# Recognition of an archaeal glutaredoxin by a helical minibinder

The surface that the minibinder covers on this archaeal glutaredoxin has two main parts. A short helix presents proline, phenylalanine and histidine side chains, and beside it runs a loop that mixes polar and nonpolar residues.

Target sequence: MLRGELVLVPAAGQVAAALDVPHVLLLIGKSGCVRCTDLAVAAAGWSSEDRRCVLLHLDDEAGTEAVGLHPFLAHLDLLPAVVPLERGSPLDVVHGHDVEALDRAWAMLEG

Starting binder, 81 residues: NSGLQIRGSEEFREFLRENLEIIREFVRENPGISREEAREKLRERFGIDPDDEFGQRHLVNVVMALKRGPDSRVVRLYLQP

Folding the sequences together gives this model.
């Protein structure tokens, strides 16, 4: 049941809608990235109705759409990355693949 | 009304490079500014067409990121070649 309901993996054409909430952690990865998989697993246990995570891989169509919304994503030098978004605004980039990275990113949204 | 239009990511990157010091000064002059207040003042300051949501959104994103500190990771990533 937690099969992505708390971590959204939007299809092409649905990225903007997935991010249209006051607070979200955008989880950026790519195919074949072991640590990106680790982050996705950590996020599945960490996320909730109040703490939305949206997972995107830069090497697919949804990733291309996300770069269109937030061009800086094309220039990330280390993956995975956690990007706290407040009303669509990226506040920082947090590099990590565990609950600590999620907590640090989320704390930026709370204040 | 044919205000400034920033319609794409490369246009935004060029605009940001040309205006970064002005934007940094704006942040220093408005330390407590909210996102909504910044939206209005930046639109007026740069003459951005009110119908051009791309430029307005990303400019506010840069301001909010710079409020956290003078050396924003988000800003540096926008400016990478």
């Amino acid at each position: 049941m937690l099969r992505g309901e708390l971590v959204l993996v939007p299809a092409a054409g649905q990225v903007a809608a997935a991010l249209d909430v006051p607070h979200v952690l955008l989880l950026i990865g790519k195919s074949g990235c072991v640590r990106c998989t680790d982050l996705a697993v950590a996020a599945a246990g960490w996320s909730s109705e109040d703490r939305r995570c949206v997972l995107l891989h830069l090497d697919d169509e949804a990733g291309t759409e996300a770069v269109g919304l937030h061009p800086f994503l094309a220039h990330l030098d280390l993956l995975p990355a956690v990007v706290p978004l407040e009303r669509g605004s990226p506040l920082d980039v947090v590099h990590g693949h565990d609950v600590e990275a999620l907590d640090r990113a989320w704390a930026m949204l709370e204040g | 009304n044919s205000g400034l239009q920033i319609r794409g990511s490369e246009e935004f990157r060029e605009f940001l490079r040309e205006n970064l010091e002005i934007i940094r000064e704006f942040v220093r002059e408005n330390p407590g500014i909210s996102r909504e207040e910044a939206r209005e003042k930046l639109r007026e300051r740069f003459g951005i067409d009110p119908d051009d949501e791309f430029g307005q959104r990303h400019l506010v994103n840069v301001v909010m990121a710079l409020k956290r500190g003078p050396d924003s990771r988000v800003v540096r990533l926008y400016l990478q070649p």

All structures are models, and computation rather than experiment decides whether a replacement strengthens binding, weakens it or leaves it alone. Each candidate makes one replacement in the incumbent, the best design so far, and is compared with it.

## The target's loop and neighbouring helix

The first candidate changes alanine 65 to glutamine in binder helix 3, where the alanine only grazes target Pro90 and Leu91. Predicted affinity is far lower, and no reliable bound arrangement emerges. The space against the loop probably accommodates a methyl group but not a long side chain.

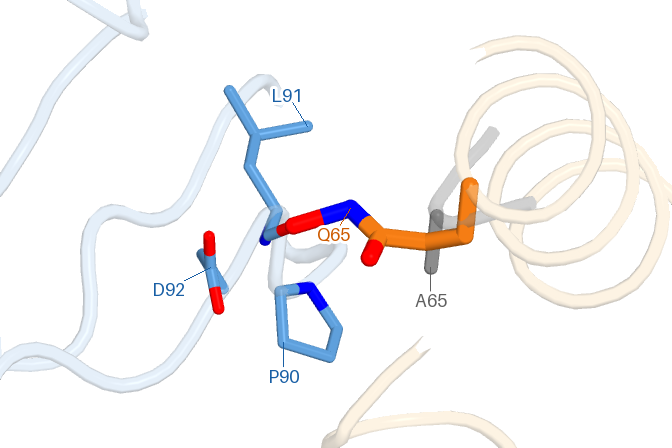
Alanine 65 to glutamine beside target Pro90, Leu91 and Asp92, with the old side chain gray, the new one orange and target residues blue. Dashes in these pictures mark polar contacts in a single prediction; the discussion ignores those that don't recur across predictions.

In binder helix 1, Arg13 hydrogen bonds to target His75. Changing arginine 13 to asparagine lowers predicted affinity sharply and leaves the binder's placement uncertain. Asparagine can also form hydrogen bonds, but it is probably too short to reach the histidine.

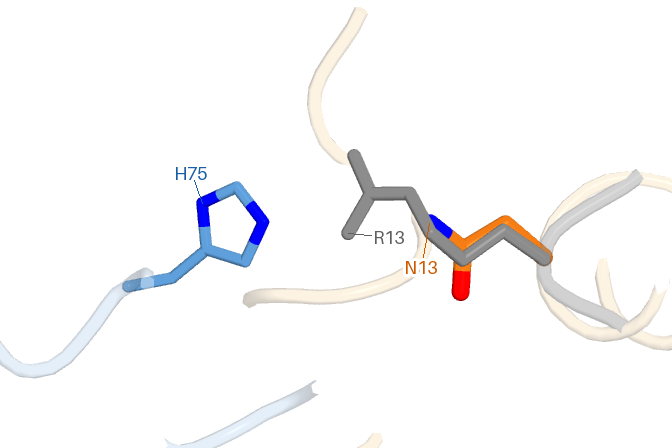
Arginine 13 to asparagine, laid onto the earlier design's pose, with target His75.

Asparagine 61 to aspartate alters a helix 3 residue that hydrogen bonds to target Ser89 and rests against Ser89 and Pro90. Predicted affinity is much higher, and this candidate becomes the incumbent. Aspartate makes the same contacts, so these alone do not explain the gain. Its charged carboxylate may accept a stronger hydrogen bond from the serine while filling nearly the same space.

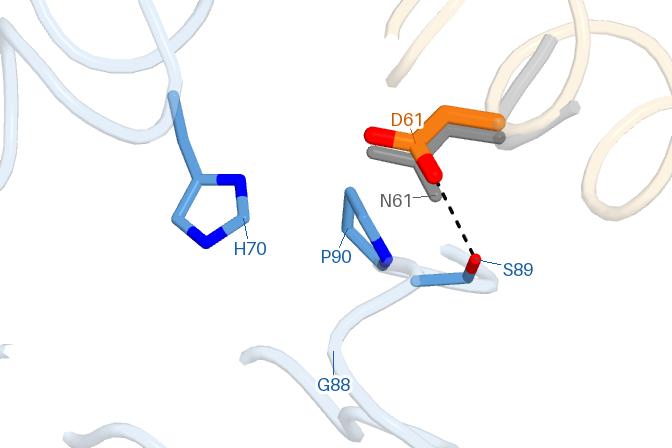
Asparagine 61 to aspartate among target His70, Gly88, Ser89 and Pro90.

Farther along helix 3, binder Arg68 lies against target Leu91 and Met108. With the replacement of arginine 68 to lysine, modelled affinity is far lower, and the complex has no dependable geometry. Since the positive charge is retained, arginine's reach and broad, flat guanidinium group seem to be what matters.

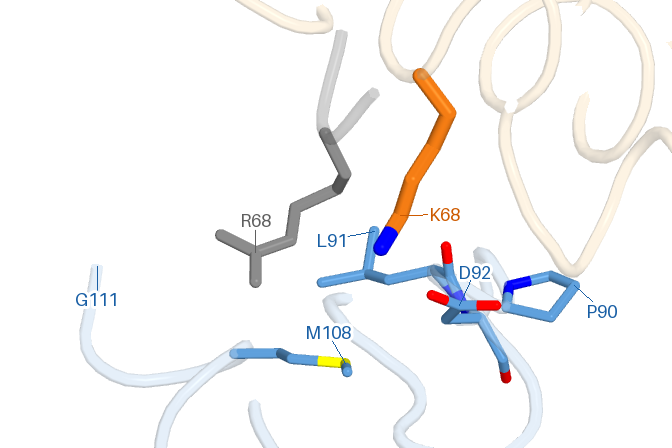
Arginine 68 to lysine, superimposed on the earlier design's pose, near target Leu91, Asp92 and Met108.

## Around target Leu69 and Pro71

Arginine 57 to glutamate reverses a charge in helix 3, where the arginine just brushes target Leu69. Predicted affinity is essentially unchanged, and the incumbent stays. The glutamate finds no lasting partner on the target, and binder Asp61 loses its packing against target Ser89. Position 57 apparently contributes little in this design.

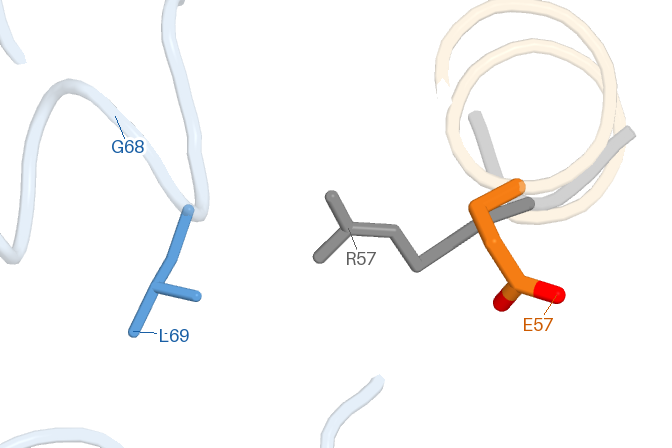
Arginine 57 to glutamate beside target Gly68 and Leu69.

Binder Ser9, in helix 1, sits against target Pro71. Changing serine 9 to proline gives higher predicted affinity, so Pro9 joins Asp61 in the incumbent. The contact with Pro71 persists, although hydrogen bonds disappear between the binder's Arg73 backbone and target Asp92, and between binder Gln80 and the target's His75 backbone. A nonpolar ring may suit the target proline better than a hydroxyl does, and it may also stiffen this end of the helix.

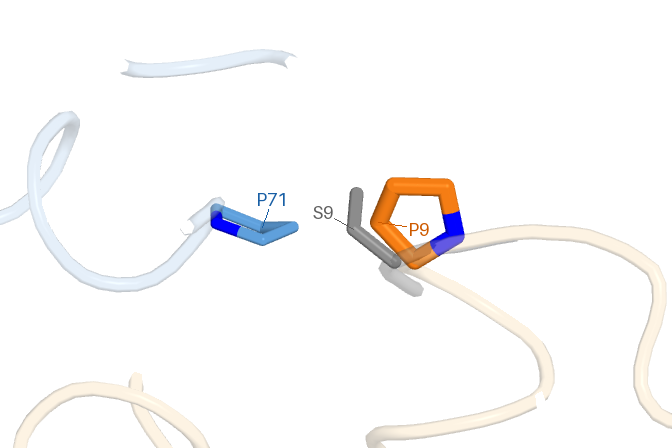
Serine 9 to proline next to target Pro71.

## Along the target loop from Arg87 to Asp92

In helix 2, binder Arg35 hydrogen bonds to target Ser89 and leans on target Arg87, despite their like charges. The next candidate changes arginine 35 to glutamate. Predicted affinity falls steeply, and the model cannot place the binder with confidence. An opposite charge might seem a better match for Arg87, but the shorter side chain probably gives up arginine's packing and its bond to the serine.

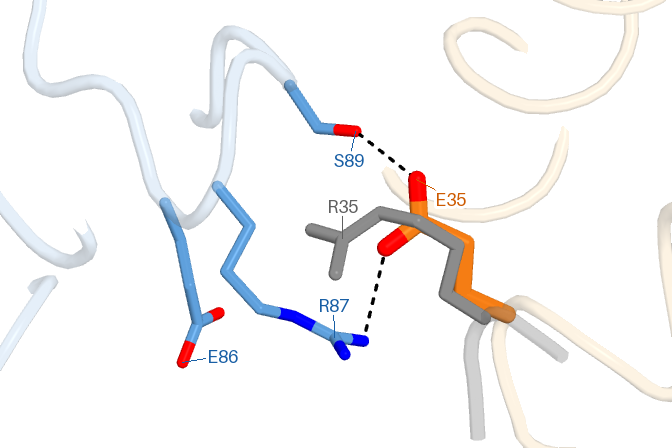
Arginine 35 to glutamate near target Glu86, Arg87 and Ser89.

Valine 74 to leucine enlarges a helix 4 residue nestled among target Phe72, Pro90 and Asp92. The computed affinity is much lower. Leucine keeps those neighbours, its backbone and that of binder Arg73 bond to Asp92, and binder Arg68 bonds to the target's Leu91 backbone. However, binder Asp61 loses its hold on target Ser89, and binder Arg35 no longer rests on target Arg87. The extra bulk plausibly shifts the binder away from more valuable interactions.

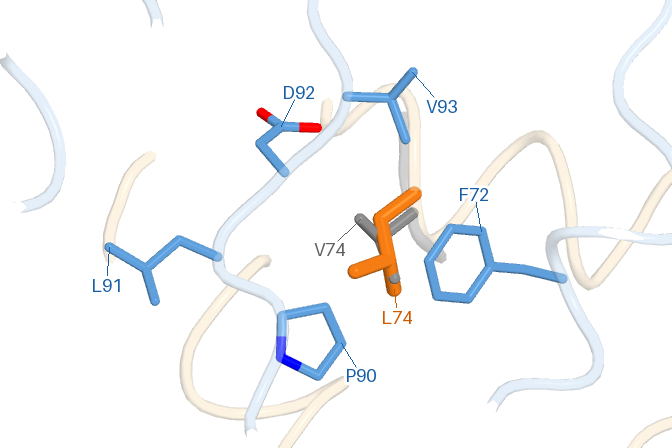
Valine 74 to leucine with target Phe72 and the loop from Pro90 to Val93.

Arginine 35 to leucine puts a nonpolar side chain where the binder meets target Arg87 and Ser89. This candidate is far below the incumbent in predicted affinity. Leucine makes only glancing contact with either residue, and a new hydrogen bond from the binder's Pro81 backbone to target His75 does not compensate. Taken with the glutamate result, this suggests that a long hydrogen bond donor is worth more here than relief from charge repulsion.

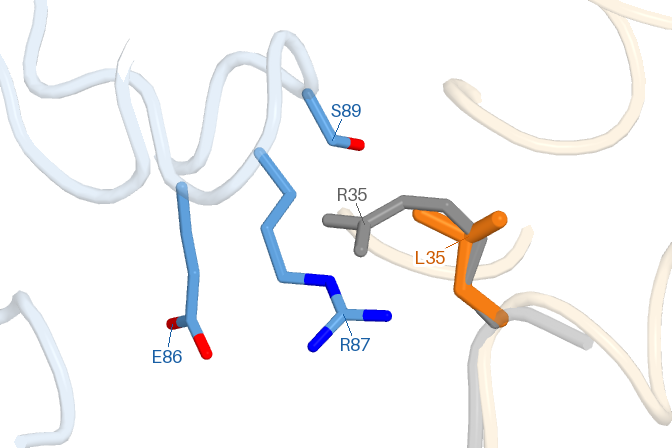
Arginine 35 to leucine beside target Glu86, Arg87 and Ser89.

Valine 74 to glutamine brings an amide into the site formed by target Phe72, Pro90 and Asp92. Predicted affinity is again far lower, with no well-defined complex. Glutamine is probably both too long and too polar for this position.

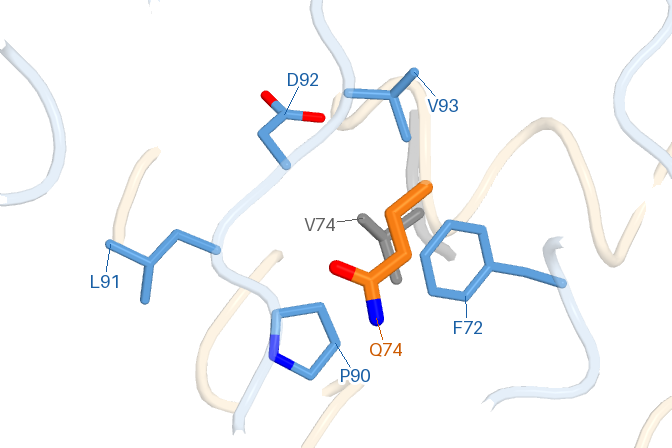
Valine 74 to glutamine near target Phe72, Pro90 and Asp92.

Binder Gly69, in the loop after helix 3, has no persistent contact with the target. Changing glycine 69 to asparagine makes predicted affinity far higher, and the incumbent now carries Asn69 with Pro9 and Asp61. The asparagine hydrogen bonds to target Asp92. Elsewhere, binder Ala65 settles against target Leu91, and binder Arg57 rests on target Leu69 and bonds to its backbone, while binder Arg73 loses a bond to the target's Val93 backbone. The likely benefit is a donor for the aspartate where glycine offers no side chain.

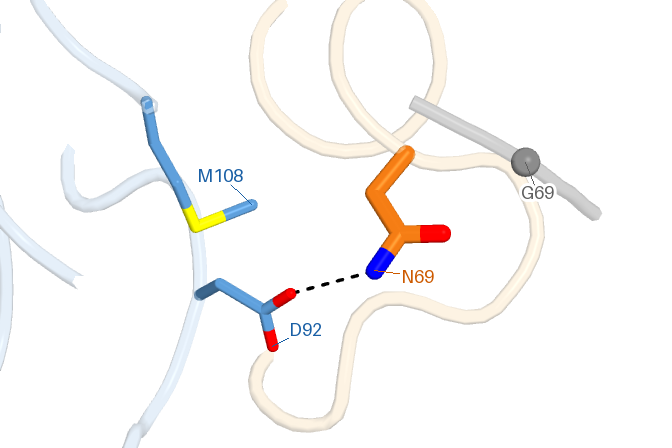
Glycine 69 to asparagine with target Asp92 and Met108.

In the same binder loop, Ser72 hydrogen bonds to the backbone of target Leu91. Serine 72 to tyrosine yields a much lower predicted affinity and no trustworthy binding mode. Tyrosine also has a hydroxyl, but carries it beyond a large ring that probably cannot fit so close to the target's main chain.

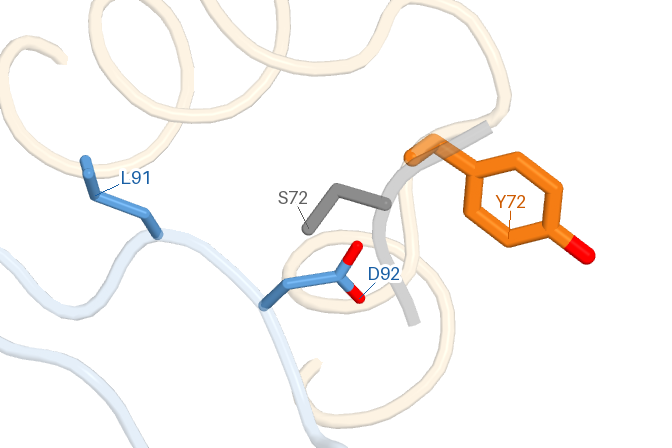
Serine 72 to tyrosine, laid onto the earlier design's pose, beside target Leu91 and Asp92.

## Around target His75

Glutamine 80 to arginine alters a residue in the binder's tail that lies against target His75. Predicted affinity stays about level, so the replacement is not carried forward. Arginine keeps that contact, bonds to the His75 backbone and forms a salt bridge with target Asp77, but binder Arg57 parts from target Leu69. Gains and losses may cancel, or a salt bridge at the rim may simply be worth little.

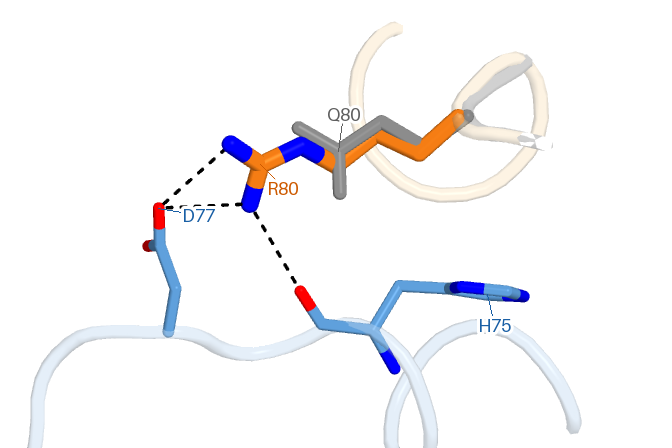
Glutamine 80 to arginine with target His75 and Asp77.

In helix 4, binder Leu77 covers target Phe72, His75 and Leu76. The change of leucine 77 to proline leaves modelled affinity far lower. Proline still touches Phe72 and His75 but misses Leu76. Binder Arg13, Arg68 and Tyr78 gain interactions, whereas binder Arg57 and Met64 lose theirs with target Leu69 and Ser89, respectively. Proline probably offers too little nonpolar reach and, lacking a backbone NH, may distort the helix.

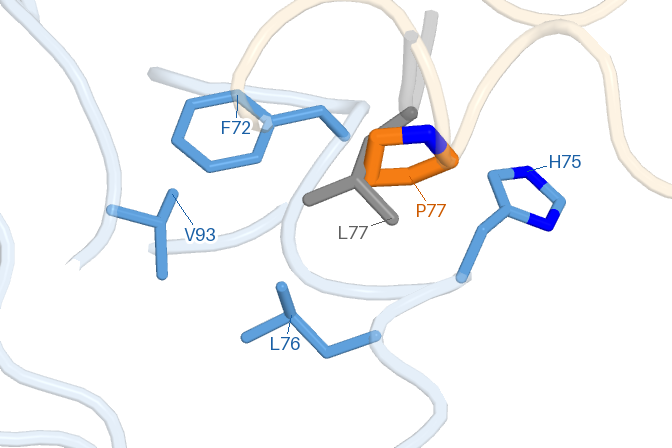
Leucine 77 to proline among target Phe72, His75, Leu76 and Val93.

## Around target Pro90

Valine 74 to threonine swaps a methyl for a hydroxyl where the binder meets target Phe72, Pro90 and Asp92. Predicted affinity drops a long way. Threonine retains contact with Phe72 and Pro90, and trades packing against Asp92 for a hydrogen bond to its backbone. Burying the hydroxyl probably costs more than that bond returns. Together, leucine, glutamine and threonine suggest that the site needs both valine's size and its nonpolar character.

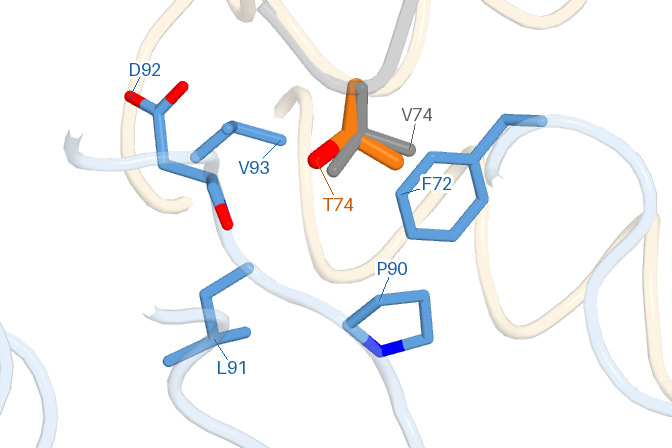
Valine 74 to threonine beside target Phe72, Pro90 and Asp92.

Alanine 65 to methionine lengthens a helix 3 side chain that now rests on target Leu91. The outcome is a much lower predicted affinity. Methionine touches both Pro90 and Leu91, but binder Asp61 loses contact with target Pro90, and binder Arg57 moves from target Leu69 to the Gly88 backbone. As with glutamine here, a larger side chain seems to disturb the seating of the helix, whatever its polarity.

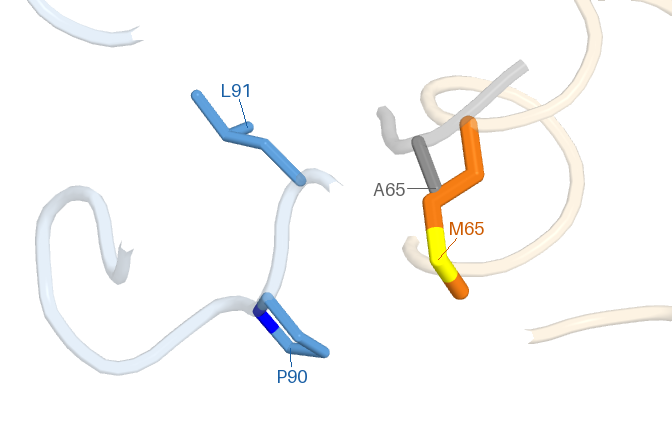
Alanine 65 to methionine against target Pro90 and Leu91.

## The interface as a whole

The best design of the series combines serine 9 to proline, asparagine 61 to aspartate and glycine 69 to asparagine. Its predicted affinity is far higher than that of the starting binder, and its interface is modelled with confidence.

Final sequence: NSGLQIRGPEEFREFLRENLEIIREFVRENPGISREEAREKLRERFGIDPDDEFGQRHLVDVVMALKRNPDSRVVRLYLQP

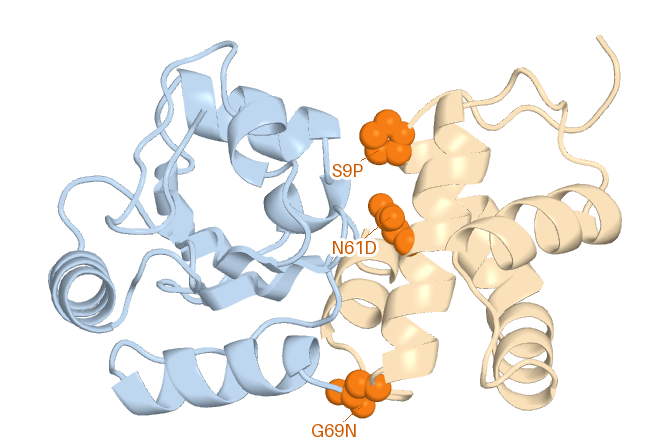
The whole final complex, with the target pale blue, the binder pale orange and the side chains that differ from the start as orange spheres.

Along the target's loop, the predictions favor closely fitted polar groups on the binder: Asp61 and the long Arg35 for target Ser89, Asn69 for target Asp92, and the small Ser72 for the target's Leu91 backbone. Against the target's helix they favor nonpolar side chains, with binder Pro9 on Pro71 and binder Val74 and Leu77 around Phe72. Binder Phe54 and Tyr78 also cover this patch, though no candidate tests them. Arginine is preferred at binder position 13, near target His75, and at 68, against target Leu91 and Met108. Binder positions 57 and 80 each tolerate the one replacement tried.

The predictions disfavor added bulk at binder positions 65, 72 and 74, polarity at 74, proline at 77, and shorter substitutes for the arginines at 13, 35 and 68. They also give little reason to pursue a new contact that loosens the binder's hold on target Ser89 and Pro90.